Side-chain swaps in a minibinder against prefoldin subunit alpha

The target is prefoldin subunit alpha from Candidatus Micrarchaeota, part of a chaperone that captures unfolded proteins.

Target sequence: MNDKMATPQEMHTQLSYELAVYKEQISLIKRETERIGLTTVDLTNALSTVENLKKEEEKKTLLVPVGGGTMVKGAVSDTRILVPVGAQYLVEMDRENAIAELNKRIEATKNAVEKLSEEFQKISEKMKETSGKLRDIKKSEKTSKRADENIQEDYI

The site comprises the target's strands and loops from Arg80 to Met93, a helical face from Asn97 to Lys115, and Arg35 and Ile36 on another helix.

Starting binder, 66 residues: MKEYIIILRNRITGEAIAIAFKNEKEAKELFEKLKKRKDLKDFLIVLGKFVSKEPGKVEAQKIVSR

Structure prediction before any mutation:
Amino acid sequence: MNDKMATPQEMHTQLSYELAVYKEQISLIKRETERIGLTTVDLTNALSTVENLKKEEEKKTLLVPVGGGTMVKGAVSDTRILVPVGAQYLVEMDRENAIAELNKRIEATKNAVEKLSEEFQKISEKMKETSGKLRDIKKSEKTSKRADENIQEDYI
Amino acid sequence: MKEYIIILRNRITGEAIAIAFKNEKEAKELFEKLKKRKDLKDFLIVLGKFVSKEPGKVEAQKIVSR
Repeated sequence: MNDKMATPQEMHTQLSYELAVYKEQISLIKRETERIGLTTVDLTNALSTVENLKKEEEKKTLLVPVGGGTMVKGAVSDTRILVPVGAQYLVEMDRENAIAELNKRIEATKNAVEKLSEEFQKISEKMKETSGKLRDIKKSEKTSKRADENIQEDYI
Repeated sequence: MKEYIIILRNRITGEAIAIAFKNEKEAKELFEKLKKRKDLKDFLIVLGKFVSKEPGKVEAQKIVSR
């Protein structure tokens, strides 16, 4: 049976399902936004480090982690940067090219966060609409029950 | 045998694929086609040449990137 008009109970069930889907979508958006935010922080720290290599051209001592919280003192003798590009590959870039690539990665992550923020807003509006429809169904059910009681009063 | 590589890296996710070539001309032709694709705007595209170096890591000398 193909009804164009759902019963109040059927509408309540469908709207409740839609609301649950929107809540899941919000959770996924929040999780992805946080992941990209951590990546942006990591990229920003890398950019700062690479930018500072040129400003400290005299013997620059830095701490190199060797595991377990233990550090060794090291010096940078070459300002060429090995940039990870995926699939276990490293690509050698000079300082300026590495800075340009890191900035492109930062820009890409910022644009992705903006798109996620727009989607978050869109889903939040849909949740508000769905919640309002659920309230309207409850009001409609109360009104119908009241009308039935009034009709019986008229016949007495 | 294969001396040339193209790497496509998604700058947002960090996911990447690599394609190896024996012939530099074929690699350059693919790079030029990929460089023009607008749907790859957020990708790093690298054309490189393999450098035989340490086990466990593969190092490529960059020829050109976008």

All structures and binding effects described here are computational predictions, not measurements. Each mutant is built on and compared with the baseline, the best design so far. The first baseline is the starting binder, which has no reliably modelled position on the target.

Mutant 1. Leu44Ile alters the binder's third strand and Gly56Leu a loop, neither having defined contacts. This mutant will presumably bind more weakly than the baseline. It also lacks a credible pose, so contacts cannot explain the loss.

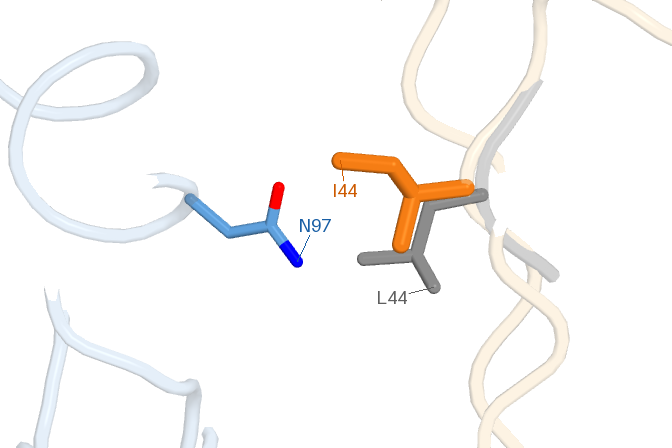
Leu44Ile near target Asn97, the old binder overlaid on the new pose, with the old side chain gray, the new one orange and target residues blue. Dashes in these pictures mark polar contacts in a single prediction; the text follows the consensus of the predictions, so the two can differ.

Mutant 2. Arg11Trp puts an aromatic ring in a binder loop, and Ala16Ser adds a hydroxyl to the second strand; neither old residue has a known partner. We'd expect weaker binding than the baseline's. Placement stays uncertain, leaving the cause unknown.

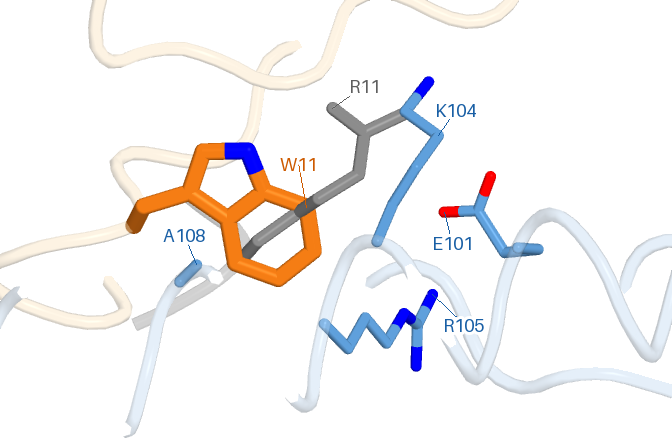
Arg11Trp with target Glu101, Lys104, Arg105 and Ala108.

Mutant 3. Arg11Trp recurs with Asp42Ser, removing charges from two loops without established contacts. Predicted affinity is compromised. Again no dependable pose emerges; tryptophan is common to mutants 2 and 3 but is never tested alone.

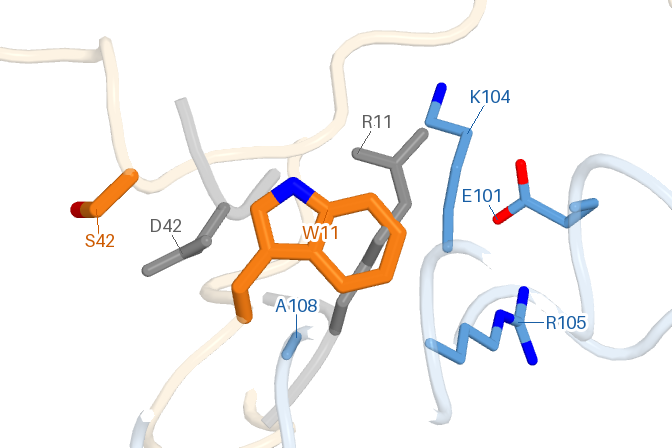
Arg11Trp and Asp42Ser, with target Glu101, Lys104, Arg105 and Ala108.

Mutant 4. Leu44Lys and Ser65Lys add positive charge to the third and fourth strands, where no contacts are yet assigned. The pair is predicted to be unfavorable for binding. There is still no trustworthy interface to interpret.

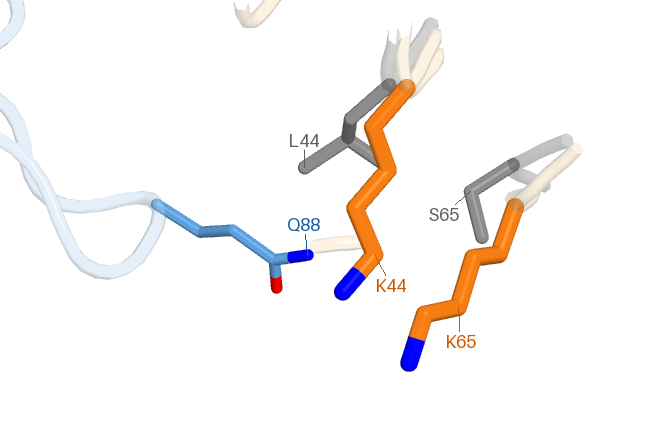
Leu44Lys and Ser65Lys with target Gln88, the old binder overlaid on the new pose.

Mutant 5. Arg9His replaces a first-strand arginine that has no defined partner. This mutant will presumably bind far more strongly than the baseline, and replaces it. A convincing pose appears, in which His9 lies against target Val85 and Arg105, hydrogen-bonding to the backbone of the former and to the latter. A compact, largely neutral ring probably fits where a long cation would be repelled by Arg105.

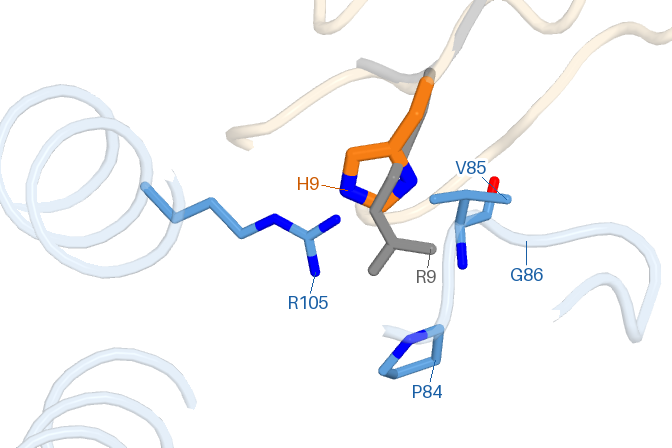
Arg9His with target Pro84, Val85, Gly86 and Arg105.

Mutant 6. Ile12Met changes a loop residue resting on target Ala108 and Ala112, and Leu44Phe one touching target Glu101. We'd expect binding to be weaker than the baseline's. Met12 keeps the same partners, Phe44 additionally reaches target Val85 and Met93, and the fourth strand gains contacts. However, His9 loses its hydrogen bond to target Arg105, which may outweigh those additions.

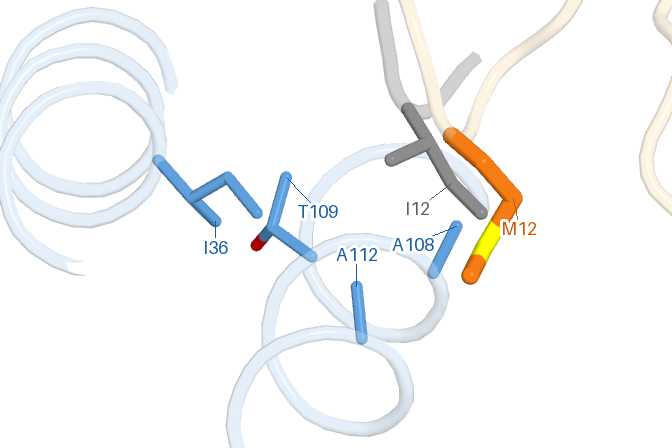
Ile12Met with target Ile36, Ala108, Thr109 and Ala112.

Mutant 7. His9Phe replaces the ring bonded to target Val85 and Arg105. Arg11Glu reverses a charge that forms a salt bridge with target Glu101 while lying against the like-charged Lys104 and Arg105. Predicted affinity is severely compromised, and the pose becomes unreliable. Phenylalanine cannot make histidine's hydrogen bonds and glutamate may repel Glu101, so either swap could be responsible.

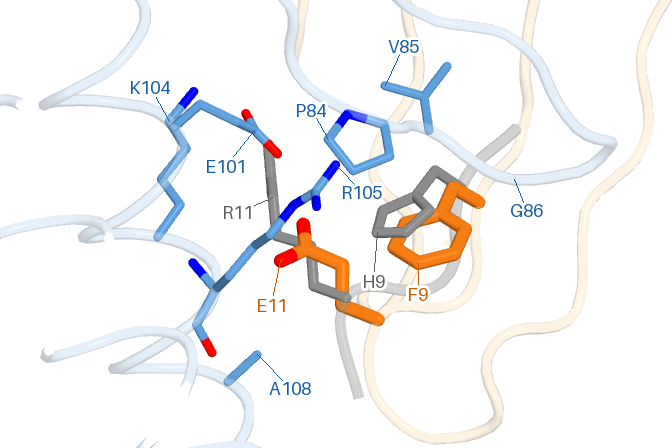
His9Phe and Arg11Glu with target Val85, Gly86, Glu101, Lys104 and Arg105.

Mutant 8. Ile5Val shortens a first-strand residue touching target Tyr89, and Arg11Asp replaces the partner of target Glu101. The combination is predicted to be highly unfavorable for binding. No clear pose survives although His9 remains, plausibly because an acid now faces Glu101, though reduced packing at position 5 could contribute.

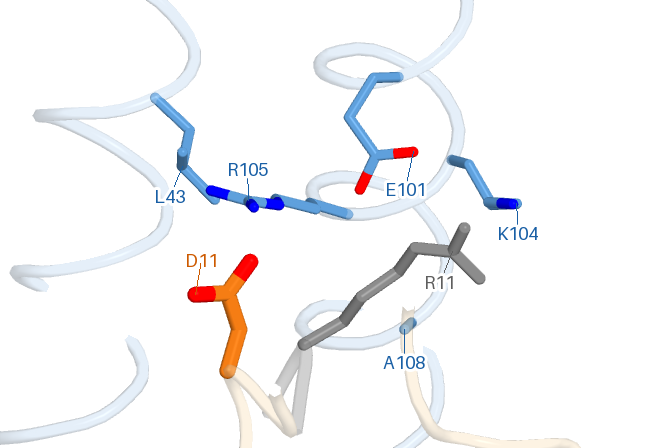
Arg11Asp with target Leu43, Glu101, Lys104, Arg105 and Ala108.

Mutant 9. Arg11Thr replaces the salt-bridging arginine, and Ala16Glu a small residue against target Gly86. This mutant will presumably bind far more weakly than the baseline. Its placement is unresolved. Threonine cannot form the bridge, and glutamate may crowd the target backbone.

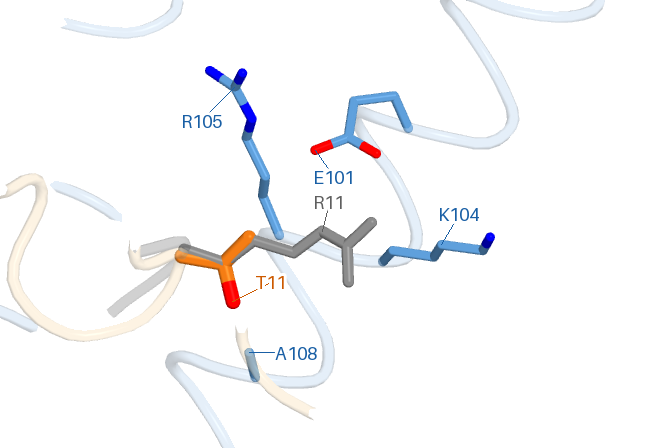
Arg11Thr with target Glu101, Lys104, Arg105 and Ala108, the mutant overlaid on the baseline's pose.

Mutant 10. Arg11Ser shortens the same arginine, while Glu59Ile removes a fourth-strand acid near target Glu92. We'd expect much weaker binding than the baseline's. The model no longer settles on a pose. Any relief of repulsion at Glu92 seems insufficient to offset losing the arginine.

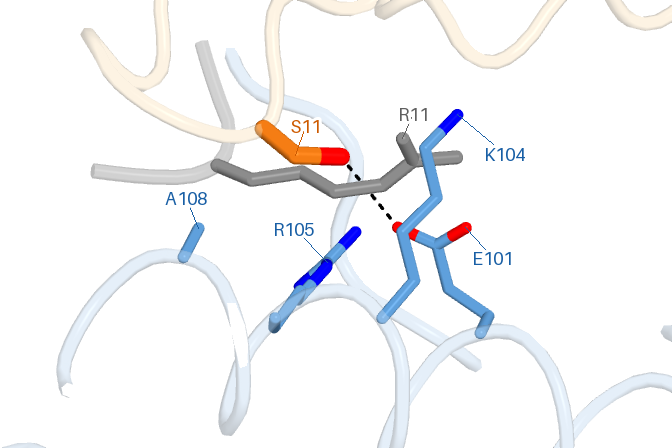
Arg11Ser with target Glu101, Lys104, Arg105 and Ala108.

Mutant 11. Ile12Val trims the residue on target Ala108 and Ala112, and Leu44Tyr enlarges the one beside target Glu101. Predicted affinity is greatly compromised, with no dependable pose. Since the Met12/Phe44 mutant keeps its pose, valine may be too short, or the tyrosine hydroxyl poorly accommodated.

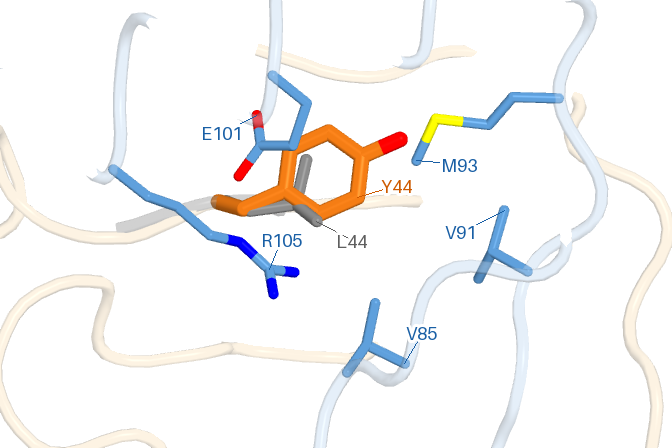
Leu44Tyr with target Val85, Val91, Met93, Glu101 and Arg105.

Mutant 12. Ala16Gly removes the methyl group against target Gly86, and Gln61Arg changes a fourth-strand residue with no persistent contact. The pair is predicted to be favorable for binding and enters the baseline. Gly16 only grazes target residues 85 to 87, and Arg61 sits near the like-charged target Arg80. Binder Ala60 and Lys62 gain backbone hydrogen bonds to target Glu92, and Glu59 moves from Glu92 to target Leu82, though Ile7 leaves target Tyr89. Longer strand pairing probably explains the gain, which cannot be assigned to either swap.

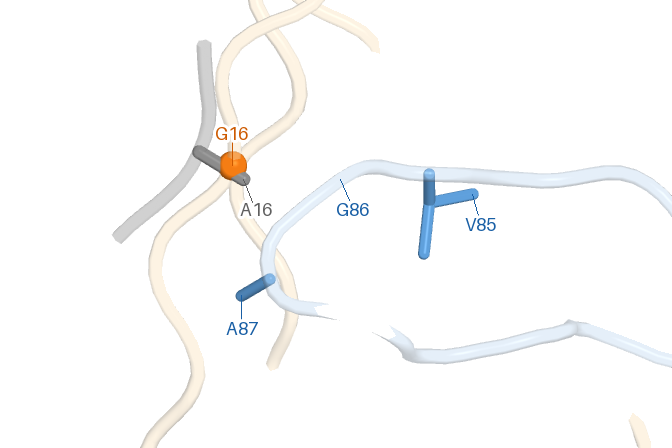
Ala16Gly with target Val85, Gly86 and Ala87.

Mutant 13. Gly14Leu and Gly56Met add side chains where the binder brushes target Val85 and Gly86, and target Gln88, respectively. This mutant will presumably bind far more weakly than the baseline. Leu14 meets target Thr39, and Met56 and Ile7 meet target Tyr89, but Lys57 leaves target Leu90 and Lys62 loses its backbone bond to target Glu92. The added bulk may disturb the strand pairing.

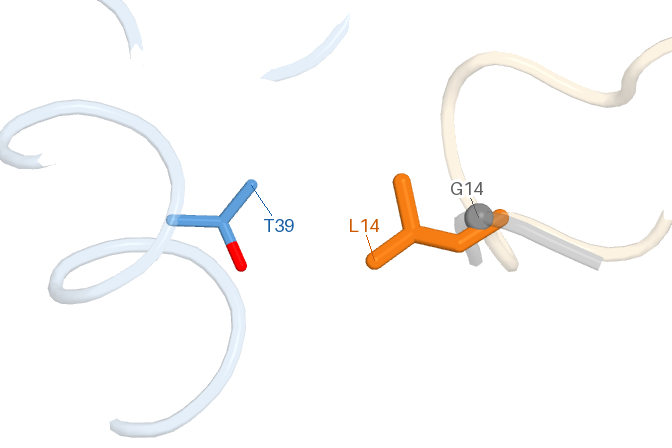
Gly14Leu with target Thr39.

Mutant 14. Arg11Gln neutralizes the partner of target Glu101, and Lys62Thr changes a residue that touches target Met93 and pairs with the Glu92 backbone. We'd expect binding far below the baseline's. The pose is again uncertain. Threonine could still pair through its backbone, making the missing arginine the likelier cause.

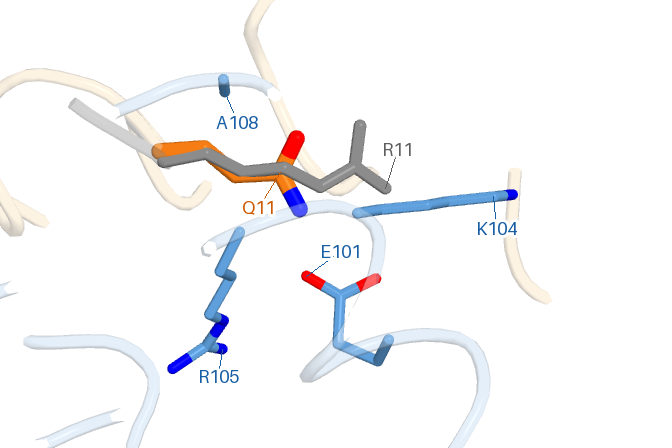
Arg11Gln with target Glu101, Lys104, Arg105 and Ala108, the mutant overlaid on the baseline's pose.

Mutant 15. Ile7Val shortens a first-strand residue against target Val85, and Lys57Phe replaces a fourth-strand residue against target Leu90. Predicted affinity is improved, and both swaps are carried forward. Each position keeps its partner, while binder Val46 leaves target Val91 and Glu59 again approaches target Glu92. These contacts do not explain the gain, although phenylalanine plausibly suits leucine better than lysine does.

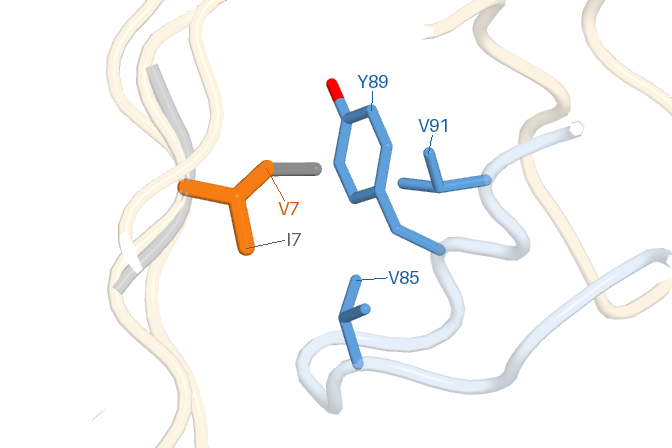
Ile7Val with target Val85, Tyr89 and Val91.

Mutant 16. Val58Lys changes a residue that touches target Tyr89 and makes backbone hydrogen bonds to target Gln88 and Leu90. No appreciable effect on binding is predicted, and the baseline stands. Lys58 keeps these interactions and adds packing with Gln88, while Ala60 reaches Tyr89. The position probably contributes mainly through its backbone.

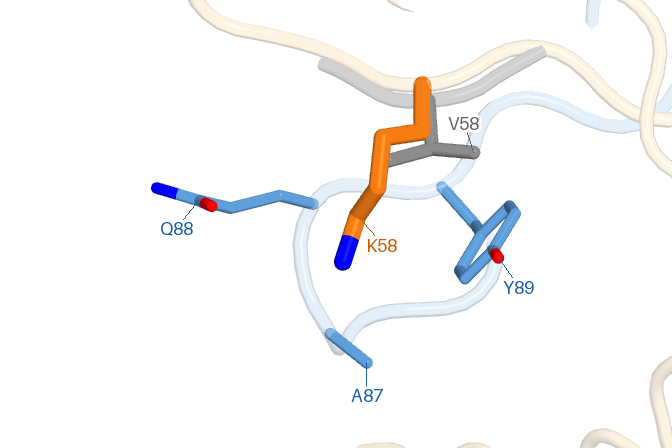
Val58Lys with target Ala87, Gln88 and Tyr89.

Mutant 17. Glu15Leu changes a second-strand residue skimming target Val85, and Lys62Leu one paired with the backbone of target Glu92. Binding will presumably be on par with the baseline, which is retained. Leu15 remains peripheral, Leu62 keeps the pairing and touches target Val91, Met93 and Asn97, and Val46 regains Val91. The extra nonpolar contact apparently adds little.

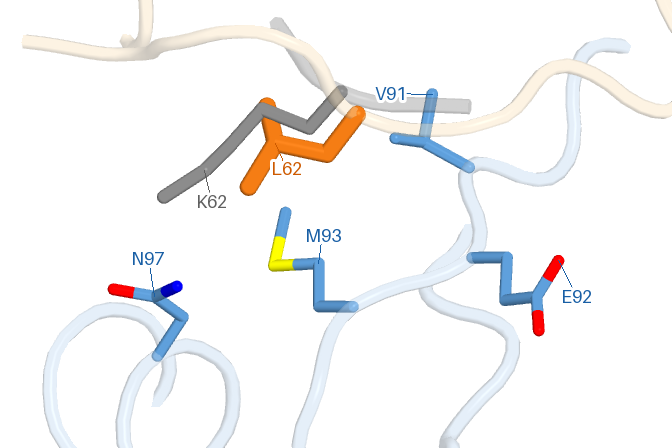
Lys62Leu with target Val91, Glu92, Met93 and Asn97.

The best design overall is mutant 15, carrying Ile7Val, Arg9His, Ala16Gly, Lys57Phe and Gln61Arg. It has a confidently modelled interface and is predicted to bind far better than the starting binder.

Final sequence: MKEYIIVLHNRITGEGIAIAFKNEKEAKELFEKLKKRKDLKDFLIVLGKFVSKEPGFVEARKIVSR

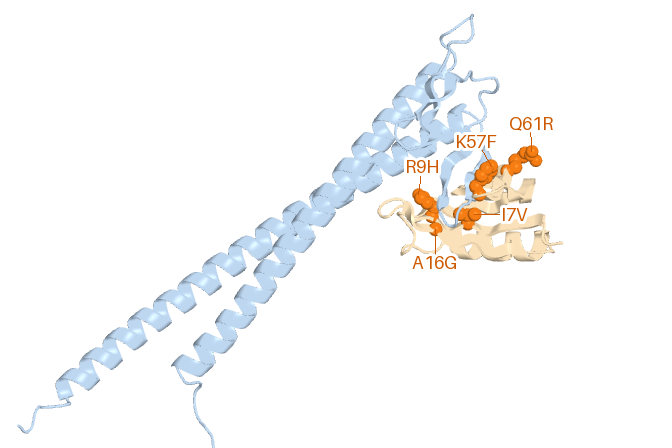
The final complex, with the target pale blue, the binder pale orange and side chains differing from the start as orange spheres.

The predictions favor a binder that pairs a strand with the target's backbone at Gln88, Leu90 and Glu92, here through binder residues 58, 60 and 62. Side chains at 58 and 62 have some latitude. Nonpolar binder residues cover the nearby surface: Ile5 and Ala18 on target Tyr89, Val7 on Val85, and Phe57 on Leu90. In the final model, binder Arg61 also forms a salt bridge with target Glu92.

Toward the helical face, the best-supported choice is histidine at binder position 9, hydrogen-bonding to target Val85 and Arg105. The predictions also favor Arg11 opposite target Glu101, Ile12 on target Ala108 and Ala112, and Leu44 beside Glu101. Every replacement at 11, 12 or 44 accompanies weaker predicted binding, though always alongside another swap. They argue against arginine at position 9, acidic or neutral residues at 11 and, more tentatively, bulk at 14, 16 and 56. Extra packing appears to be a poor trade whenever it costs the histidine's hydrogen bonds or the strand pairing.